The target was a bacterial T9SS C-terminal target domain-containing protein.

Target sequence: MLSVKPISENIPNEFQLYQNYPNPFNPSTEIKFSIPNDVHVNIRIYNLTGEEVLTLLDEDKTTGYYSIIFEGSNFASGVYFYKLEAGSFSDVKKMVLIK

Starting nanobody (numbered sequentially, like the target): QVQLQESGGGLVMTGGSLRLSCAVSGRTSSVQAMAWFRQAPGKEREFVSGMILYNGSTYSADSVKDRFTISRDKTKNTVYLQMNSLKPEDTAVYYCAASLLGLWGGEYRPDQYDYWGQGTQVTVSS

Here is the predicted structure of the unmutated complex.
């Protein structure tokens, strides 16, 4: 048995945007995503009317399993959307802030 | 930006203890994960122990999990590595590293960390 084992040996094989947790949330939630190759990553937050209210992430990232915290303290309770854009990949999910 | 400064290294006898500190400055609220790595001469940098700052979860390499403990003093923006029962094979330069994102599958990989300190030497003699 190896005495030194990495926490994870897997590199993601696909782009993926996960449902935030907790959801509903108050006031913070964790948004997980995976990047299967080096790419520029953008995560934006939109309100129910489609207006962008925050750019949460806008950076070059290497392959990996990542997460980022959305802090909702300065936002009103309601429905929000978070959109991941990474190269040609795009996905959107809904989250609910209840203060 | 984020600046990291390690301290607390030195010479210690086998079986002894040291406590390393990593002072974090700059945009400290932007840091989501921190880790200690080490590099012995002629070897690649290897993961030692890390922490996800959002929830306080900690992870350690199997070779040190019984002897080393990572901890944080949020009021001082400082992360520590308590090293007990030191062995000559623990001799290395120890580096503090920080990620602006949480990590959930690659914590052991140096390329997952955005900022690095300059390192502090730990030497364990018999």
């Amino acid at each position: 048995m190896l005495s030194v084992k990495p926490i994870s040996e897997n590199i993601p094989n696909e782009f993926q945007l996960y449902q935030n947790y907790p959801n509903p949330f108050n006031p913070s939630t964790e948004i997980k995503f995976s990047i299967p190759n080096d790419v520029h990553v953008n995560i934006r937050i939109y309100n129910l009317t489609g207006e962008e209210v925050l750019t949460l992430l806008d950076e070059d990232k290497t392959t990996g399993y990542y997460s980022i915290i959305f802090e909702g303290s300065n936002f009103a309770s309601g429905v929000y959307f978070y959109k991941l854009e990474a190269g040609s990949f795009s996905d959107v999910k809904k989250m609910v802030l209840i203060k | 930006q984020v600046q990291l400064q390690e301290s607390g290294g030195g010479l210690v006898m086998t079986g002894g203890s040291l406590r390393l500190s990593c002072a974090v400055s700059g945009r400290t609220s932007s840091v989501q994960a921190m880790a200690w790595f080490r590099q012995a001469p002629g070897k690649e940098r290897e993961f030692v122990s890390g922490m996800i700052l959002y929830n306080g979860s900690t992870y350690s390499a199997d070779s040190v999990k019984d002897r080393f403990t990572i901890s944080r003093d949020k009021t001082k923006n400082t992360v520590y590595l308590q090293m007990n029962s030191l062995k000559p094979e623990d001799t290395a330069v120890y580096y503090c590293a920080a990620s602006l994102l949480g990590l959930w599958g690659g914590e052991y990989r140096p390329d997952q960390y955005d900022y690095w300190g300059q390192g502090t030497q730990v030497t364990v003699s018999s």

All structures and effects described here came from a structure prediction model, not from measurement, and may not reflect real binding.

## Design 1: L103→I

Binder L103, in CDR3, rested against target Y66. In the prediction, L103→I looked like a large step backward from the starting nanobody, which remained the current lead. No reliable complex emerged. Isoleucine branches closer to the backbone and may have strained the loop, but there were no contacts from which to judge.

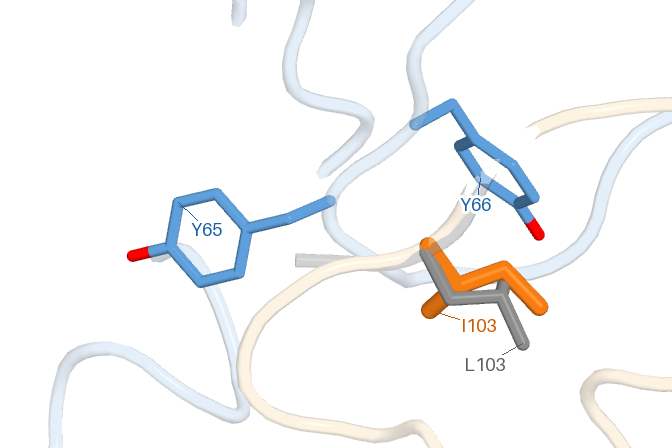
L103→I beside target Y65 and Y66, with the old side chain gray, the new one orange and target residues blue. Only one of the repeated predictions is pictured each time, with dashes for its possible hydrogen bonds; the text goes by what most predictions agree on, which may be fewer bonds.

## Design 2: L101→W

Binder L101, in CDR3, nestled among target L57, K61, Y66 and I68. The L101→W binder was predicted to bind far more weakly than the current lead. It could not be placed with confidence, plausibly because an indole was too bulky for a largely hydrophobic site that accommodated leucine.

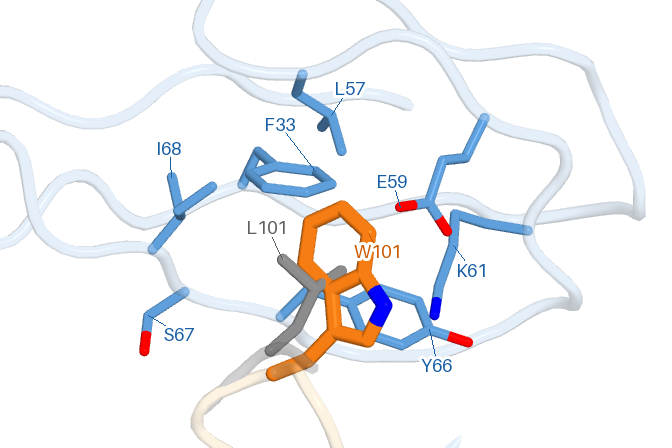
L101→W with target L57, K61, Y66 and I68.

## Design 3: Y59→V

Binder Y59, in CDR2, had no consistent target contact. With Y59→V installed, the binder was expected to be about equivalent to the current lead, which was retained. The valine met target L2, and binder Y108 gained a hydrogen bond to the target I7 backbone. These peripheral contacts apparently added little.

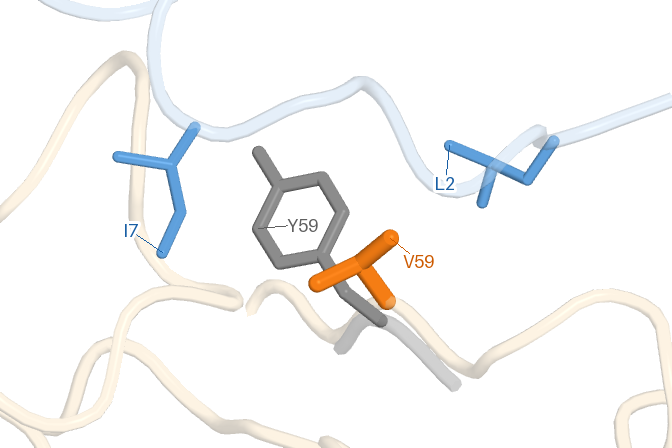
Y59→V with target L2 and I7.

## Design 4: Y54→L/G102→D

Binder Y54, in CDR2, lay against target I69, while G102, in CDR3, formed a backbone-to-backbone hydrogen bond with target S67. The variant was predicted to bind far less avidly than the current lead. Its placement was uncertain. Losing the aromatic ring or forcing a charge against the target strand could each have been responsible.

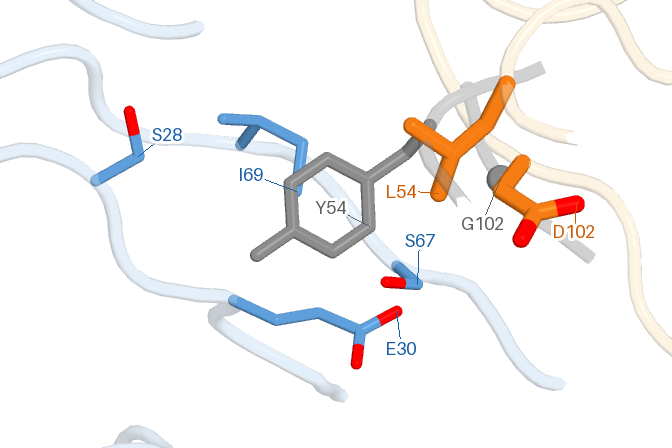
Y54→L/G102→D with target S28, E30, S67 and I69.

## Design 5: L103→I/D111→S

In CDR3, binder L103 contacted target Y66 and D111 grazed target T62. As modelled, L103→I/D111→S looked like an improvement, and it became the current lead. I103 kept the Y66 contact and S111 settled against T62. Binder R109 exchanged a hydrogen bond to the target T63 side chain for packing, and Q112 lost its bond to the T63 backbone. Since L103→I alone had fared badly, D111→S evidently made the difference in that background, perhaps by removing an unpaired charge.

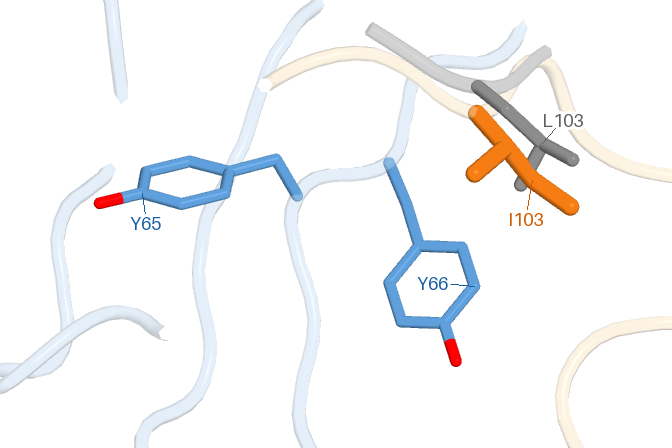
L103→I beside target Y65 and Y66.

## Design 6: G102→L/I103→L

Binder G102 paired with the target S67 backbone, and I103 touched target Y66. This binder was computed to bind much more weakly than the current lead. Both interactions survived, L102 reached target I69, and binder Q32 gained contacts with target I68 and I69, although R109 no longer packed against target T63. The contacts did not readily explain the decline; the loop may favor glycine at 102.

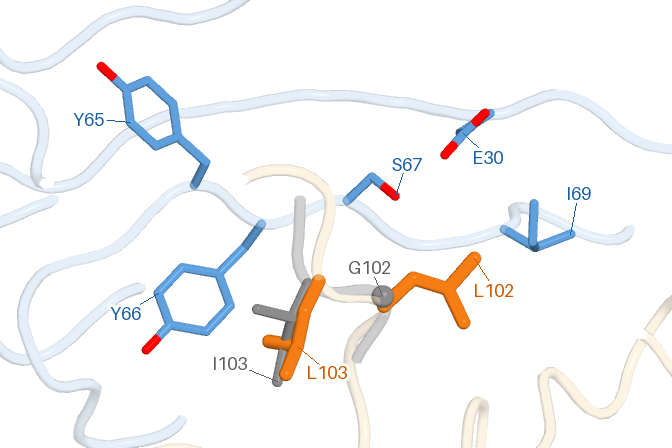
G102→L/I103→L with target Y66, S67 and I69.

## Design 7: Y54→H

Binder Y54 lay across target E30 and I69. With Y54→H installed, predicted binding was essentially unchanged, and the current lead was kept. Histidine preserved both contacts and added a hydrogen bond to E30, suggesting that another polar aromatic ring could serve here.

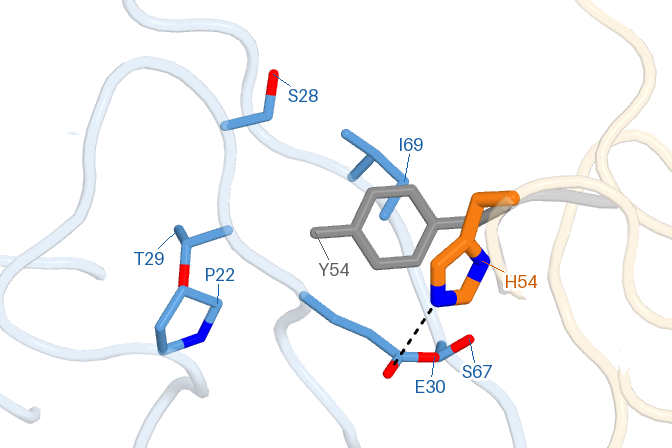
Y54→H with target E30 and I69.

## Design 8: G105→L

Binder G105, in CDR3, made only glancing contact with target N10 and Y65. The G105→L variant was expected to bind far less avidly than the current lead. The binding pose shifted, with leucine meeting target P6 and I7. The original arrangement probably lacked room for it, or required glycine's backbone flexibility.

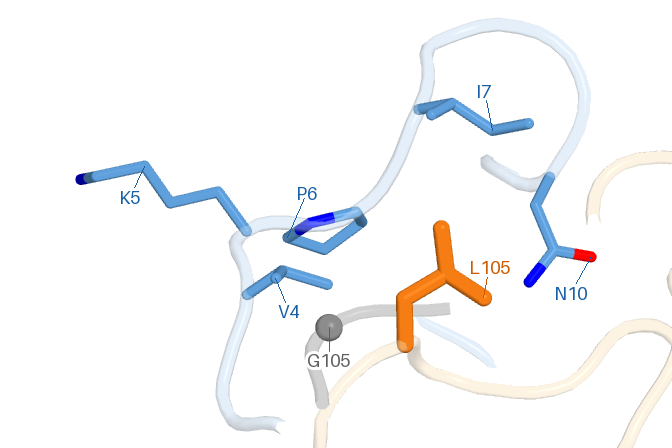
G105→L with target P6, I7 and N10, the old binder overlaid on the new pose.

## Design 9: S29→R/I52→N

Neither binder S29, in CDR1, nor I52, in CDR2, contacted the target consistently. The S29→R/I52→N mutant looked like a step forward in the prediction and became the current lead. N52 hydrogen-bonded to target E30, while R29 found no stable partner. Binder Y54 gained hydrogen bonds to the backbone and side chain of target S28, and binder Q32 met target I69. An amide donor facing the glutamate was a plausible explanation, though neither change was tested alone.

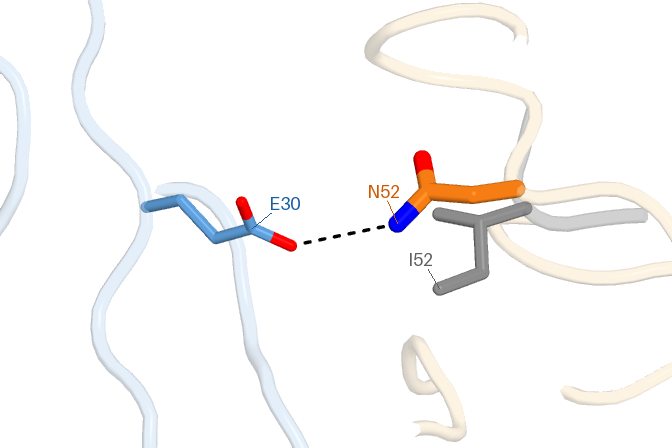
I52→N with target E30.

## Design 10: Y54→I/G106→S

Binder Y54 hydrogen-bonded to target S28 and covered E30 and I69; G106, in CDR3, brushed target N10. Predicted binding fell far below that of the current lead. I54 retained only the I69 contact, and binder I103 lost target Y66. New interactions, including an S106 hydrogen bond to the target Y65 backbone, did not compensate. Isoleucine could not reproduce tyrosine's polar contacts, but the serine may also have distorted CDR3.

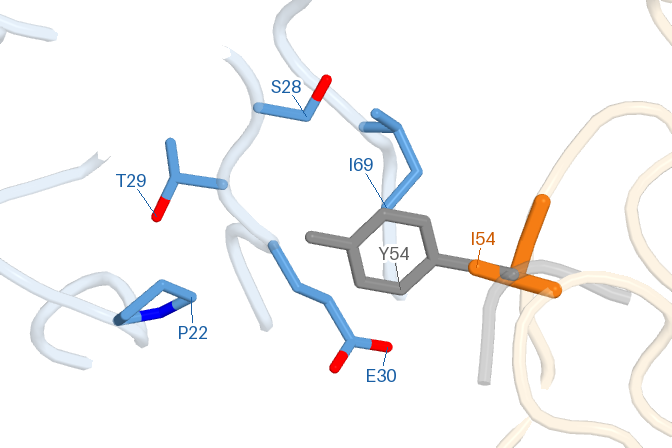
Y54→I with target S28, E30 and I69.

## Design 11: E107→I/R109→E

In CDR3, binder E107 touched target N10, and R109 lay along target T63, hydrogen-bonding to its backbone. With E107→I/R109→E installed, the binder was predicted to be greatly inferior to the current lead. No dependable pose was obtained. Glutamate cannot replace arginine as a donor to a backbone carbonyl, and isoleucine may have been poorly suited to the polar N10.

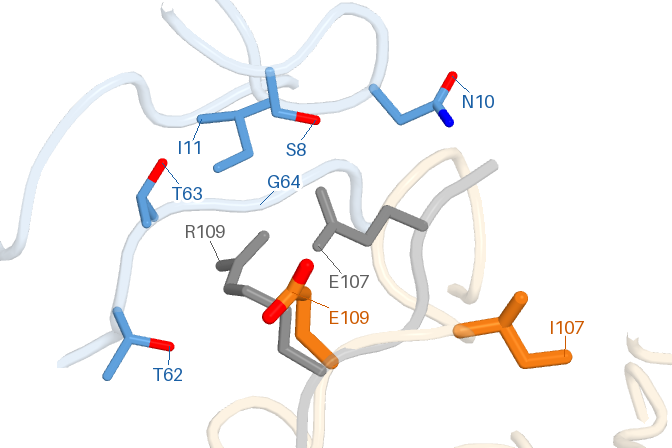
E107→I/R109→E with target N10 and T63, the variant overlaid on the earlier design's pose.

## Design 12: E107→R/Q112→K

Binder E107 contacted target N10, and Q112, also in CDR3, leaned on target Y66. The variant was expected to bind much less avidly than the current lead. K112 kept Y66 and bonded to the target T63 backbone, but R107 had no lasting contact. Binder R109 lost its hold on T63, and Y54 lost its bond to the target S28 side chain. Added positive charge on either side of R109 may have displaced it.

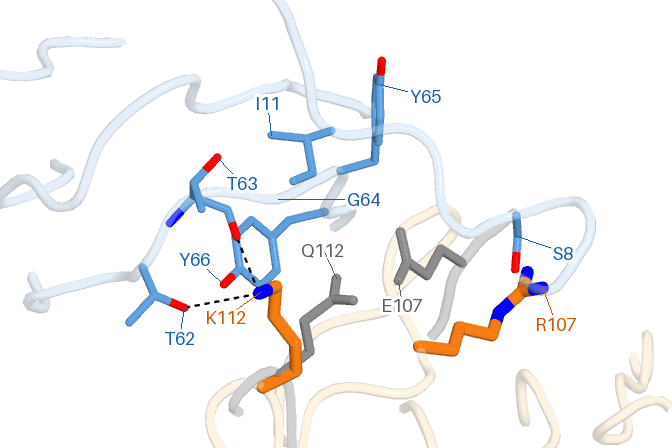
E107→R/Q112→K with target I11, T63 and Y66.

## Design 13: L100→G

Binder L100, in CDR3, had no persistent contact with the target. In the model, L100→G looked like an improvement, and it became the current lead. Glycine likewise made no contact, and the only gain was between binder Y54 and target T29. The benefit was presumably indirect, perhaps from letting the neighboring CDR3 residues settle more easily.

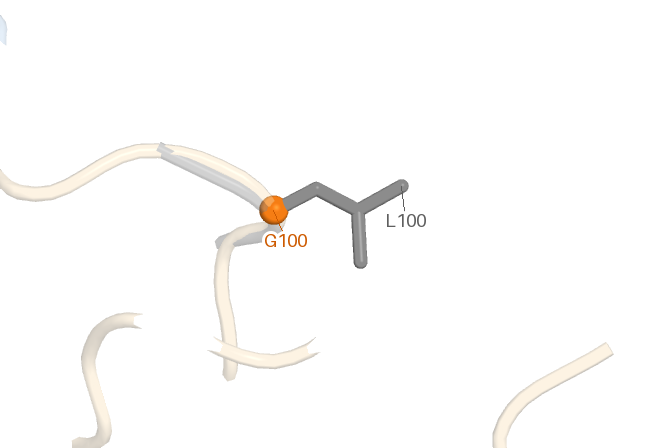
L100→G, with no target residue close enough to be drawn.

## Design 14: N52→E/S111→D

Binder N52 hydrogen-bonded to target E30, and S111 lightly touched target T62. This binder was predicted to bind far more weakly than the current lead. The pose moved, E52 had no regular partner, and binder Y54 lost target S28 and T29. D111 still grazed T62. Repulsion between E52 and target E30 was a likely cause, although the restored aspartate may have contributed.

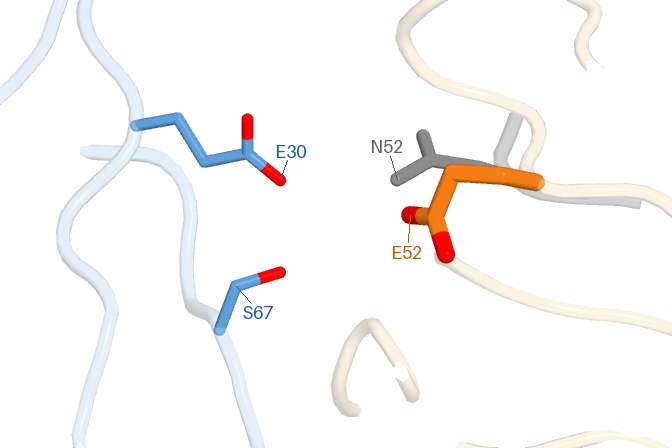
N52→E with target E30 and S67.

## Design 15: Y54→L/R109→Y

Binder Y54 spanned target S28, T29, E30 and I69, while R109 engaged target T63. With Y54→L/R109→Y installed, the binder was computed to be markedly inferior to the current lead. L54 kept only I69, Y109 instead met target I7 and I11, and binder E107 lost target N10. Hydrophobic contacts apparently could not replace the hydrogen bonds to S28 and T63, though the individual costs were unresolved.

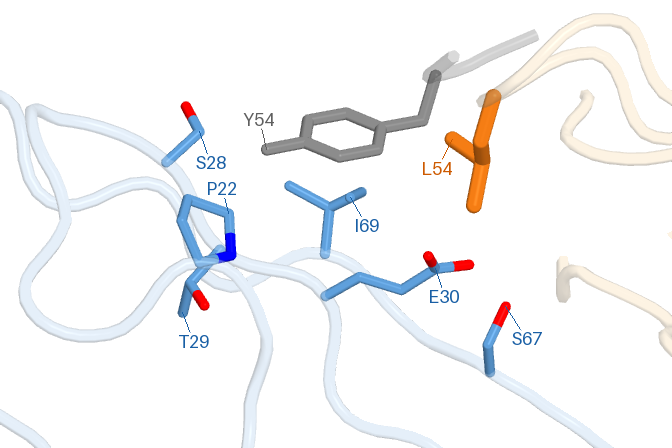
Y54→L with target S28, T29, E30 and I69.

## Design 16: W104→Y/S111→T

Binder W104, in CDR3, sat among target Y18, K32, Y65 and Y66 and hydrogen-bonded to the Y65 and Y66 backbones. S111 skimmed target T62. The variant was expected to bind far less avidly than the current lead. Y104 lost Y18 and the Y66 hydrogen bond, and binder Y54 lost target T29. Since T111 still only skimmed T62, loss of the indole's breadth and NH donor seemed the likelier cause.

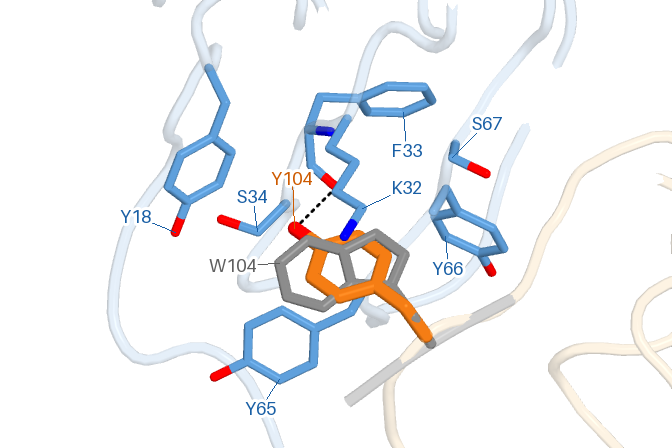
W104→Y with target Y18, K32, Y65 and Y66.

## Design 17: I103→T/G106→S

Binder I103 rested against target Y66, and G106 was in slight contact with target N10. In the prediction, I103→T/G106→S looked like a major step backward from the current lead. T103 lost Y66 and merely brushed target Y65, and binder E107 lost N10. S106 again bonded to the Y65 backbone, and binder Q112 gained hydrogen bonds to target T63 and Y66. As in design 10, serine at 106 coincided with position 103 leaving Y66, so threonine was not necessarily responsible.

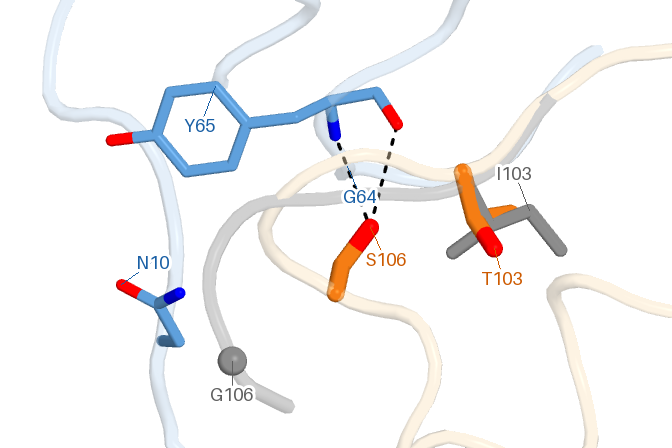
I103→T/G106→S with target N10, G64 and Y65, the old binder overlaid on the new pose.

## Overall result

Design 13 was the best overall. It carried S29→R/I52→N/L100→G/L103→I/D111→S, had a confidently modelled interface, and was predicted to bind far better than the starting nanobody.

Final sequence: QVQLQESGGGLVMTGGSLRLSCAVSGRTRSVQAMAWFRQAPGKEREFVSGMNLYNGSTYSADSVKDRFTISRDKTKNTVYLQMNSLKPEDTAVYYCAASGLGIWGGEYRPSQYDYWGQGTQVTVSS

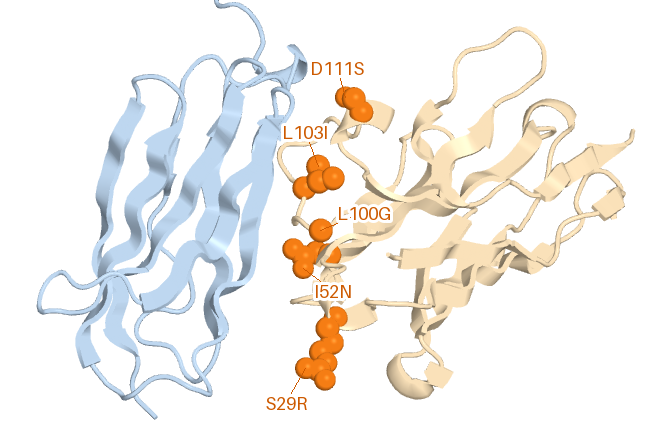
The final complex, with the target pale blue, the binder pale orange and side chains differing from the start shown as orange spheres.

The predictions favored a CDR3 paired with the target's Y65–S67 strand through the backbones of binder G102 and W104. Around this pairing, they favored leucine at binder 101 for the target L57/K61/Y66/I68 site, an aliphatic residue at 103 against Y66, and tryptophan at 104 reaching Y18 and K32. Binder R109 held the target T63 backbone and D114 formed a salt bridge with target K61, despite lying near E59. In CDR2, the preferred combination was a neutral donor at 52 facing target E30 and a polar aromatic at 54 covering E30 and I69. Glycine at binder 100 helped, as did serine at 111 alongside I103.

The predictions argued against tryptophan at binder 101 and leucine at 105. Less certainly, because the changes came in pairs, they disfavored replacing G102, G106, E107 or R109, an aliphatic residue at 54, tyrosine at 104, and a negative charge facing target E30.